A binder for this site on a bacterial response regulator had to accommodate several kinds of chemistry at once. Exposed phenylalanine and isoleucine side chains lay among asparagines, arginines, lysines and acidic residues, spread over helices and loops, so covering the nonpolar surface also meant approaching polar and charged groups. All structures and binding effects described here were model predictions, and experiments might show otherwise.

Target sequence: MKKTFTILVADRNRNIRDFLRRELSAEGYEVAVAGDGGQILAEIERENGVDLLVFDLEIPDADSSKIFEKIQRRQPPLPVVIHTFLTEESERDFSLNKGEIYIEKSGNIDLLKTAIADMLKRFYPDHPLNTGPADLAR

Starting minibinder, the initial parent sequence: SKEEKERRRKIRDQILNLQILLYYVLKKDRDYVIDVIGEMFSNEEMAPSTKKFLKKLGKIKDLEEMKKRIREEIERLKKELE

Structure prediction before any mutation:
């Protein structure tokens, strides 16, 4: 079992990838990045390489059906945090709504950090990083 | 249209870039902020007008003045979406 979580940041915008890499690495995560759908699939298919996907719905060359099929085939399924501009199109294009958390893109990353931590606790409750003394007292 | 959707997406990206910078101005020291400006400036995908703004911003020594200028530019860009 890995000693730290690996977060895949999927966004077409290099500045966003750089920002999230800085901030999530400072939280103690390993960070992988993807700029298009093919890169997402490559990272997800790596055995034990990715623990959570931060996914911008506007990423180019993304076959959403194929990506979500691979996500759902994992045990447990790969947790997803949607980090995107909320438009009528983005809401319609993403019909998978079970277990995902939606965070609108903004300069304030605190909500995203909290969502990532909460999802990791939900999907990997037995992971050593999630079983500290405070968790046991509950 | 496709052209209008792409124009609006680019403006939203520029607003987000400036919101990121504002986040750092509020939470970090000037040296950290200058590093972030430099990283953004090196990005070939940045709009030329935003690069010009970043260049001027990097010359400001007072973080409170930086904050004011960033907020004004964000508001200007938001009006372009209206």
């Amino acid at each position: 079992m890995k000693k730290t979580f690996t977060i895949l940041v999927a966004d077409r915008n290099r500045n966003i990838r750089d920002f999230l890499r800085r901030e999530l690495s400072a939280e103690g995560y390993e960070v992988a990045v993807a700029g298009d759908g093919g890169q997402i699939l490559a990272e997800i298919e790596r055995e034990n390489g990715v623990d959570l996907l931060v996914f911008d719905l506007e990423i180019p060359d993304a076959d959403s059906s194929k990506i979500f099929e691979k996500i759902q085939r994992r045990q447990p399924p790969l947790p997803v945090v949607i980090h995107t501009f909320l438009t009528e199109e983005s809401e319609r294009d993403f019909s998978l709504n079970k277990g995902e958390i939606y965070i609108e893109k903004s300069g304030n990353i605190d909500l995203l950090k909290t969502a990532i931590a909460d999802m990791l606790k939900r999907f990997y409750p037995d992971h050593p990083l999630n079983t500290g003394p405070a968790d046991l007292a509950r | 249209s496709k052209e209008e959707k792409e124009r609006r997406r680019k403006i939203r990206d520029q607003i987000l870039n400036l919101q990121i910078l504002l986040y750092y101005v509020l939470k970090k020291d000037r040296d950290y902020v200058i590093d972030v400006i430099g990283e953004m400036f090196s990005n070939e995908e940045m709009a030329p007008s935003t690069k010009k703004f970043l260049k001027k911003l990097g010359k400001i020594k007072d973080l409170e003045e930086m904050k004011k200028r960033i907020r004004e530019e964000i508001e200007r860009l938001k009006k372009e979406l209206e």

The first design changed binder lysine 5 to arginine, arginine 12 to serine and glutamate 39 to phenylalanine, and predicted binding was essentially unchanged. Arg5 preserved the salt bridge to target Glu89, and Ser12 still touched target Phe85. Phe39 gave up a salt bridge to target Arg22 but lay against target Arg14 and Asp18. Binder Asp35 paired with Arg22 instead, perhaps compensating. The parent sequence was retained.

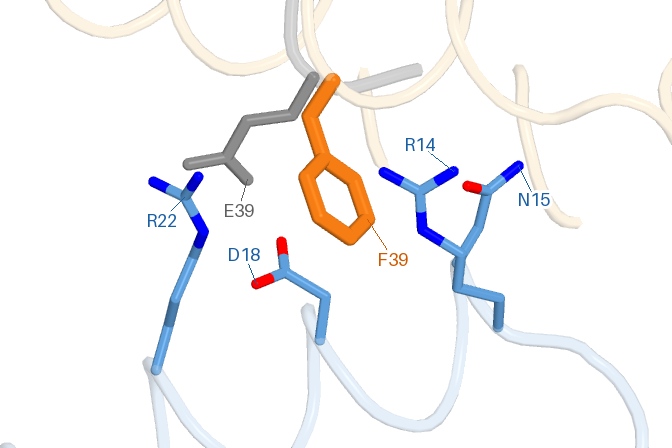
Glutamate 39 to phenylalanine near target Arg14, Asn15, Asp18 and Arg22, with the old side chain in gray, the new one in orange and target residues in blue. In every panel, a dashed line is a polar contact in that particular model; the text goes by what most predictions agree on, which may be fewer bonds.

With arginine 9 to alanine and lysine 27 to glutamate, predicted affinity fell. Binder Arg9 had rested against target Arg12 despite their like charges, whereas alanine hardly reached it. Position 27 had no persistent contact before or after. The lost packing may have mattered, although the replacements were not separated, and neither was kept.

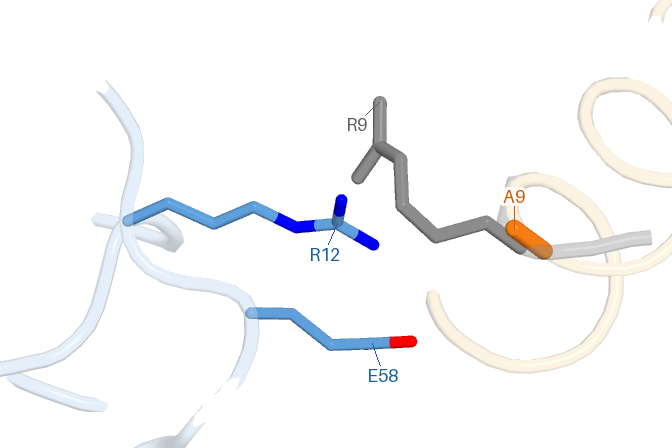
Arginine 9 to alanine, with target Arg12 and Glu58.

Combining lysine 5 to methionine, arginine 9 to glutamate and leucine 16 to tyrosine also gave lower predicted affinity. Met5 lost the salt bridge to target Glu89, while Glu9 formed one with target Arg12. Tyr16 kept the leucine's contacts with target Ile16, Phe85 and Lys105 and hydrogen-bonded to target His83. However, binder Asn17 and Ser42 lost contacts with target Asn15 and Arg14, respectively, possibly because the larger ring shifted the binder. The design was discarded.

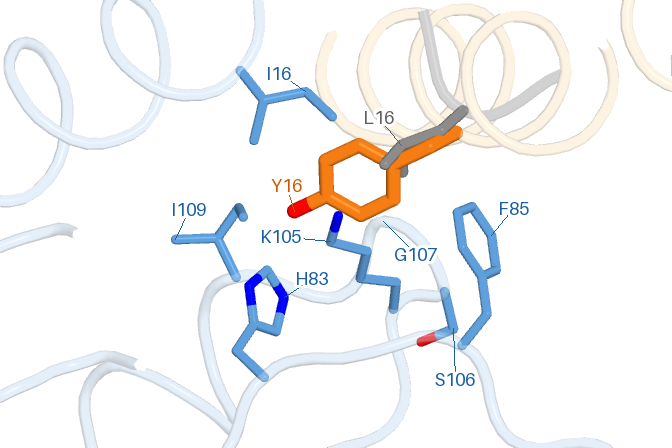
Leucine 16 to tyrosine among target Ile16, His83, Phe85, Lys105, Ser106, Gly107 and Ile109.

Glutamine 19 to phenylalanine, made alone, left predicted binding about the same. The glutamine had only grazed target Ser106 and Gly107, and the ring settled on Gly107. Meanwhile, binder Leu16 lost contact with Ser106, and binder Tyr24 took over from Tyr32 in hydrogen bonding to target Arg22. These exchanges apparently balanced, and the parent sequence stood.

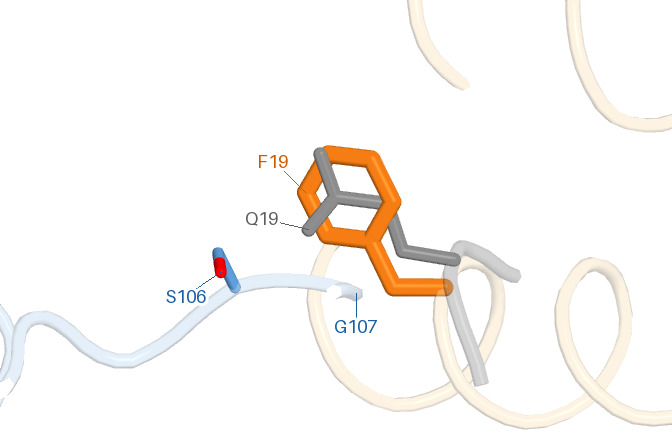
Glutamine 19 to phenylalanine beside target Ser106 and Gly107.

Predicted affinity rose with leucine 16 to glycine, asparagine 17 to glycine and lysine 78 to arginine. The glycines surrendered the leucine's packing around target Ile16 and Phe85 and the asparagine's hydrogen bond to target Asn15, while position 78 remained without a steady contact. Elsewhere, binder Glu6 and Asp13 gained contacts with target Arg12, and binder Arg12 reached target Thr87. Glycine usually destabilizes a helix, but removing bulk may have let this one seat differently. No single replacement could be credited, and all three entered the parent sequence.

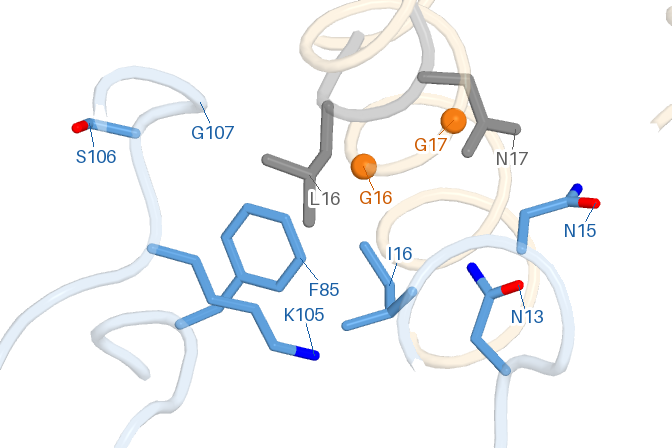
Leucine 16 to glycine and asparagine 17 to glycine, facing target Asn13, Asn15, Ile16, Phe85 and Lys105 to Gly107.

Aspartate 13 to tyrosine, tyrosine 24 to glutamine and asparagine 43 to glutamine were together predicted to be very harmful. The design could not be placed reliably on the target, so its contacts were unknown. In the parent sequence, Asp13 had engaged target Arg12 and Asn13, Tyr24 had covered target Phe19 and hydrogen-bonded to Glu23, and Asn43 had bonded to target Arg14 and Asn15. Disturbing these separate anchors together was probably too much, and the replacements were dropped.

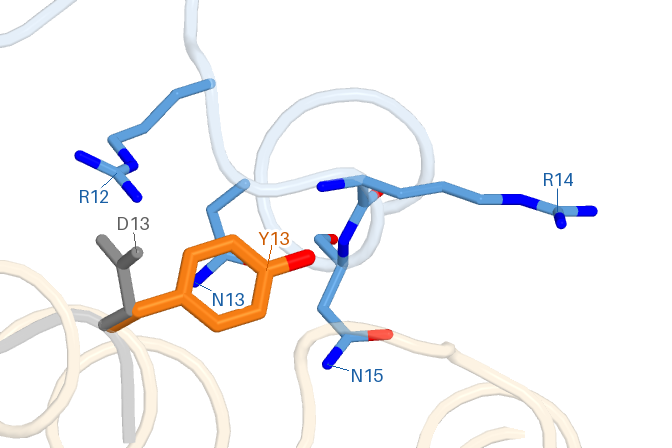
Aspartate 13 to tyrosine, laid onto the parent's pose, with target Arg12, Asn13, Arg14 and Asn15.

When glutamine 19 to phenylalanine was paired with tyrosine 32 to phenylalanine, predicted binding was improved. Where the glutamine had touched target Ser106, the ring now spanned target Phe85, Lys105, Ser106 and Gly107. Phe32 packed against target Arg22, which the tyrosine had scarcely reached. The earlier neutral result at position 19 suggested that the ring needed the space vacated by binder Leu16, although Phe32 could also have supplied the gain. Both replacements were carried forward.

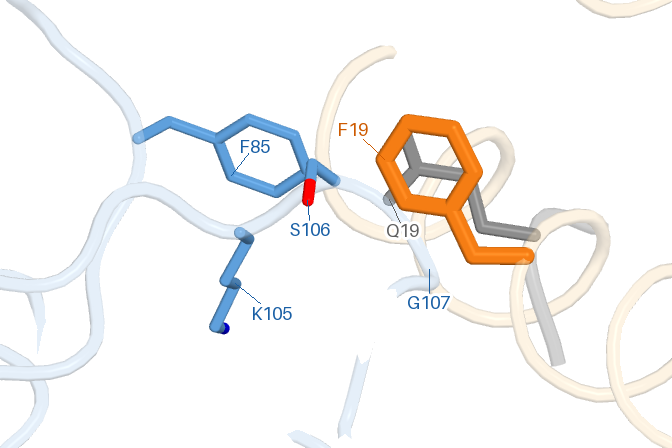
Glutamine 19 to phenylalanine, with target Phe85, Lys105, Ser106 and Gly107.

Lysine 2 to glutamate was predicted to be harmless. Neither residue made a lasting contact with the target, and although binder Lys5 lost its salt bridge to target Glu89, that exposed pairing seemed to count for little. The replacement was not adopted.

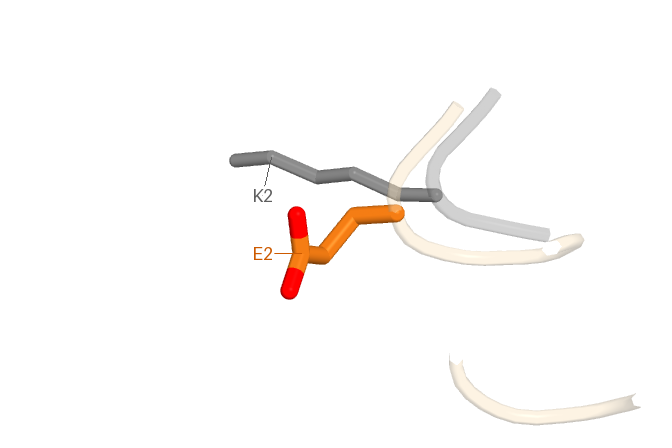
Lysine 2 to glutamate, with no target residue near enough to be drawn.

Changing binder phenylalanine 19 to isoleucine was computed to be unfavorable. Isoleucine still touched target Phe85 and Ser106 but no longer reached Lys105 or Gly107. Hydrophobicity alone was evidently insufficient, and a broad, flat ring appeared to fit this loop better than a short, branched side chain. The phenylalanine stayed.

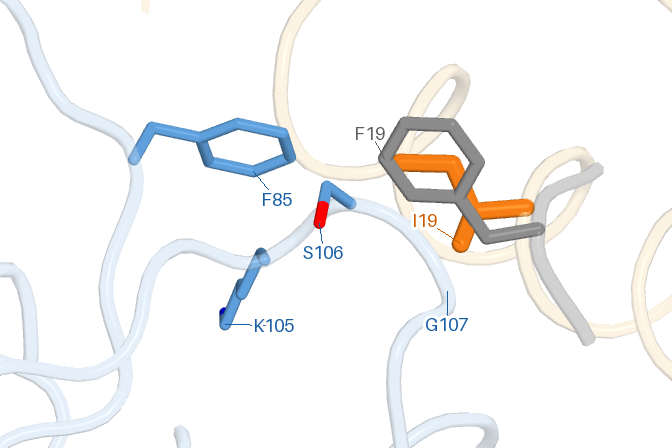
Phenylalanine 19 to isoleucine against target Phe85, Lys105, Ser106 and Gly107.

Predicted affinity was lower after aspartate 13 to alanine. The backbone hydrogen bond to target Asn13 survived, but the packing there and the salt bridge to target Arg12 disappeared. Binder Arg9 also left target Arg12 and paired with target Glu89. The carboxylate had probably helped to hold the target arginine against the binder, and Asp13 was kept.

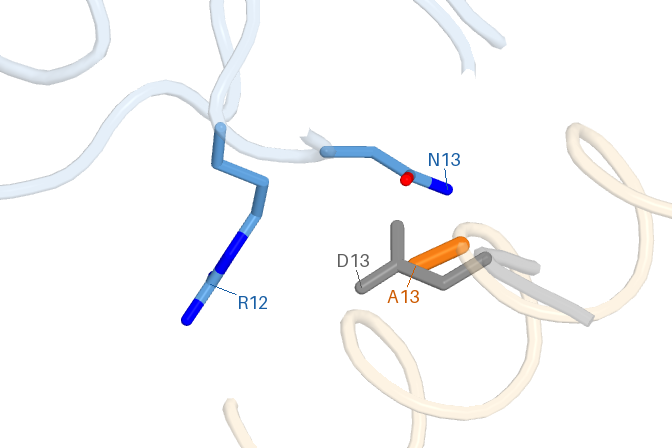
Aspartate 13 to alanine next to target Arg12 and Asn13.

Arginine 9 to glutamate together with glutamate 39 to lysine caused a large fall in predicted affinity. Glu9 formed a salt bridge with target Arg12, but Lys39 turned the attraction to target Arg22 into a meeting of like charges, and binder Lys5 lost target Glu89. Repulsion at Arg22 was a plausible cause. Yet every design lacking Arg9 had fared poorly, perhaps because target Glu58 and Glu89 lay nearby. Both reversals were rejected.

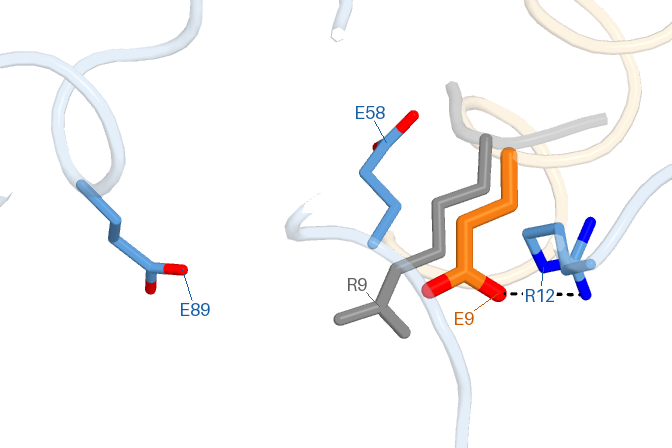
Arginine 9 to glutamate, with target Arg12, Glu58 and Glu89.

A design carrying tyrosine 23 to methionine, glutamate 39 to methionine and serine 42 to alanine had greatly reduced predicted binding. No dependable model of its complex emerged. Binder Tyr23 had packed against target Phe19, Glu23 and Ile109 and hydrogen-bonded to Glu23, a combination that methionine could not reproduce. Glu39 had paired with target Arg22, and Ser42 had merely brushed target Arg14. Because an earlier design had tolerated losing Glu39, the tyrosine was the likeliest cause, though unproven. The parent sequence remained in place.

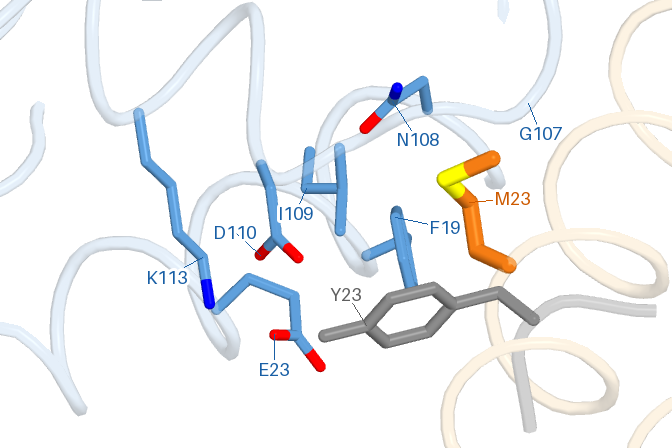
Tyrosine 23 to methionine, laid onto the parent's pose, with target Phe19, Glu23, Gly107 to Asp110 and Lys113.

Glycine 17 to aspartate was predicted to be helpful. The glycine had made no steady contact, whereas Asp17 hydrogen-bonded to target Asn13 and Asn15 and packed against the latter. Its short carboxylate side chain seemed well suited to accepting bonds from these residues. Binder Tyr23 also gained contact with target Gly107 and Asn108, and Ser42 a backbone hydrogen bond to target Arg14. This design became the parent sequence.

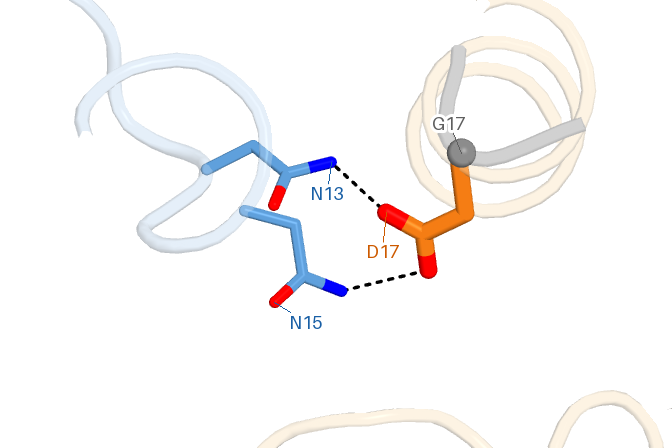
Glycine 17 to aspartate beside target Asn13 and Asn15.

After glutamate 39 to tyrosine and serine 42 to glutamate, predicted binding was little changed. Tyr39 lost the salt bridge to target Arg22 without finding another partner, and Glu42 gave up the serine's hydrogen bonds to target Arg14. These interactions therefore looked dispensable, but the replacements offered no advantage and were left out.

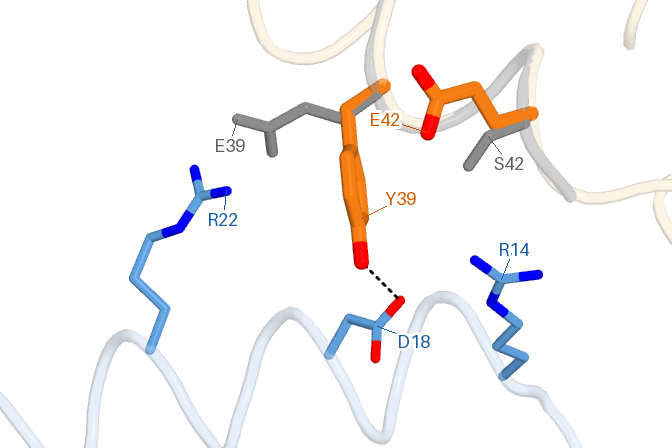
Serine 42 to glutamate and glutamate 39 to tyrosine, near target Arg14, Asp18 and Arg22.

Aspartate 17 to serine, phenylalanine 19 to lysine and methionine 40 to phenylalanine together reduced predicted binding. Ser17 preserved the hydrogen bonds to target Asn13 and Asn15, and Phe40 packed against Asn15 as the methionine had. Lys19, however, retained only target Ser106 among the ring's partners, and binder Tyr23 lost its hold on target Glu23. Given the isoleucine result, removal of the ring probably contributed. None of these replacements was kept.

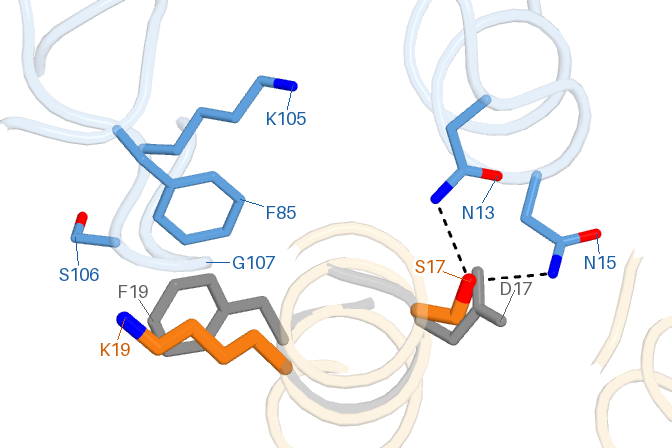
Phenylalanine 19 to lysine and aspartate 17 to serine, with target Asn13, Asn15, Phe85 and Lys105 to Gly107.

Predicted affinity held roughly steady with glutamate 6 to asparagine, leucine 22 to phenylalanine and serine 42 to alanine. Asn6 lost the salt bridge to target Arg12, Ala42 lost the hydrogen bonds to target Arg14, and position 22 only skimmed target Gly107 with either side chain. These positions appeared peripheral, and the parent sequence was not altered.

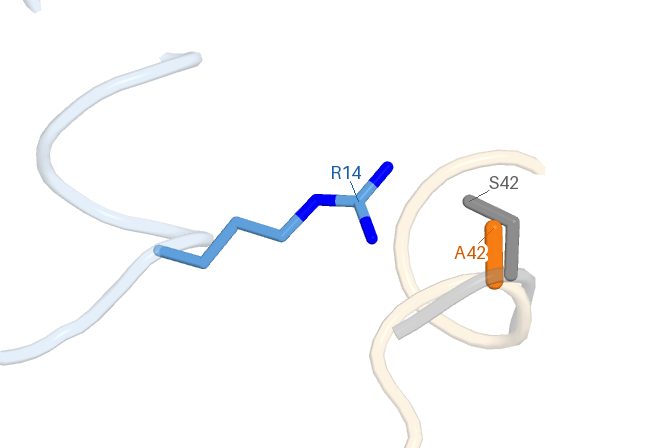
Serine 42 to alanine, with target Arg14.

Aspartate 13 to glutamate, glycine 16 to aspartate and tyrosine 24 to arginine were computed to be strongly unfavorable in combination. Although still acidic, Glu13 lost the salt bridge to target Arg12. Asp16 paired with target Lys105 but also approached target Asp11 and Asp56, where repulsion was likely. Arg24 abandoned target Phe19 and Glu23 and lay near the like charge of target Arg22. Any of these changes could have contributed, and the design was discarded.

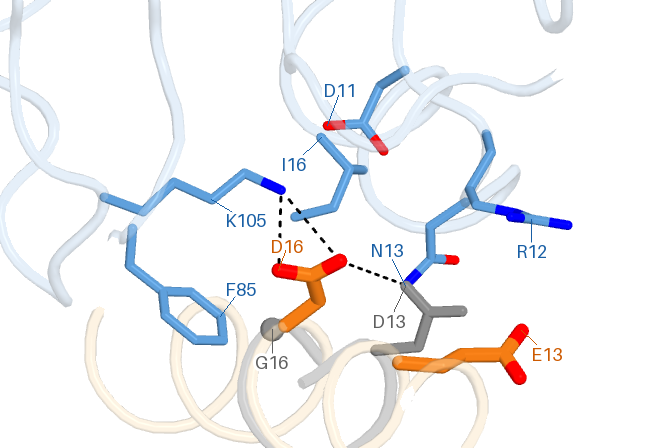
Glycine 16 to aspartate and aspartate 13 to glutamate, among target Asp11, Arg12, Asn13, Ile16, Phe85 and Lys105.

The best design overall was the one produced by glycine 17 to aspartate. It differed from the start by Gly16, Asp17, Phe19, Phe32 and Arg78, its predicted affinity was much higher, and its interface was modelled with confidence.

Final sequence: SKEEKERRRKIRDQIGDLFILLYYVLKKDRDFVIDVIGEMFSNEEMAPSTKKFLKKLGKIKDLEEMKKRIREEIERLRKELE

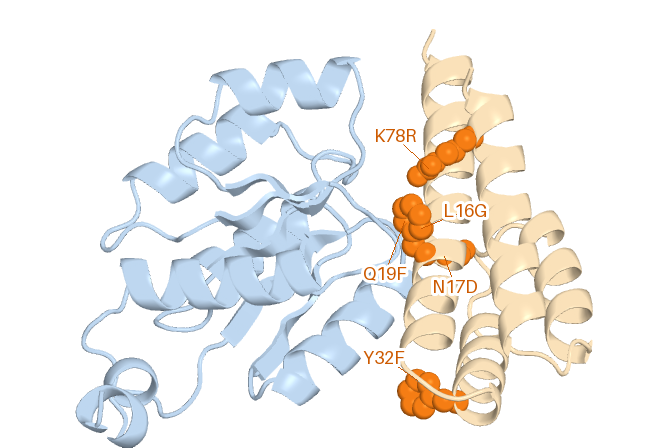
The whole final complex, with the target in pale blue, the binder in pale orange and side chains that differ from the start as orange spheres.

Overall, the predictions favored a binder whose first helix combined aromatic packing with short polar side chains. Phenylalanine at binder position 19 covered target Phe85 and the loop from Lys105 to Gly107, with glycine at position 16 possibly making room. Tyrosines at 23 and 24 joined Ile20 around target Phe19 and hydrogen-bonded to target Glu23, although their individual value was not isolated. The clearest polar preferences were aspartate at 13, facing target Arg12, and aspartate at 17, facing target Asn13 and Asn15. Arg9 near target Glu58 and Glu89, and Asn43 against target Arg14 and Asn15, also seemed worth keeping, whereas binder positions 2, 6, 22 and 42 tolerated change.

The predictions argued against removing the ring at 19 and against changing the length or charge of Asp13. With less certainty, because those replacements came in groups, they also disfavored tyrosine or aspartate at 16, loss of the tyrosines at 23 and 24, and positive side chains at 24 or 39, close to target Arg22.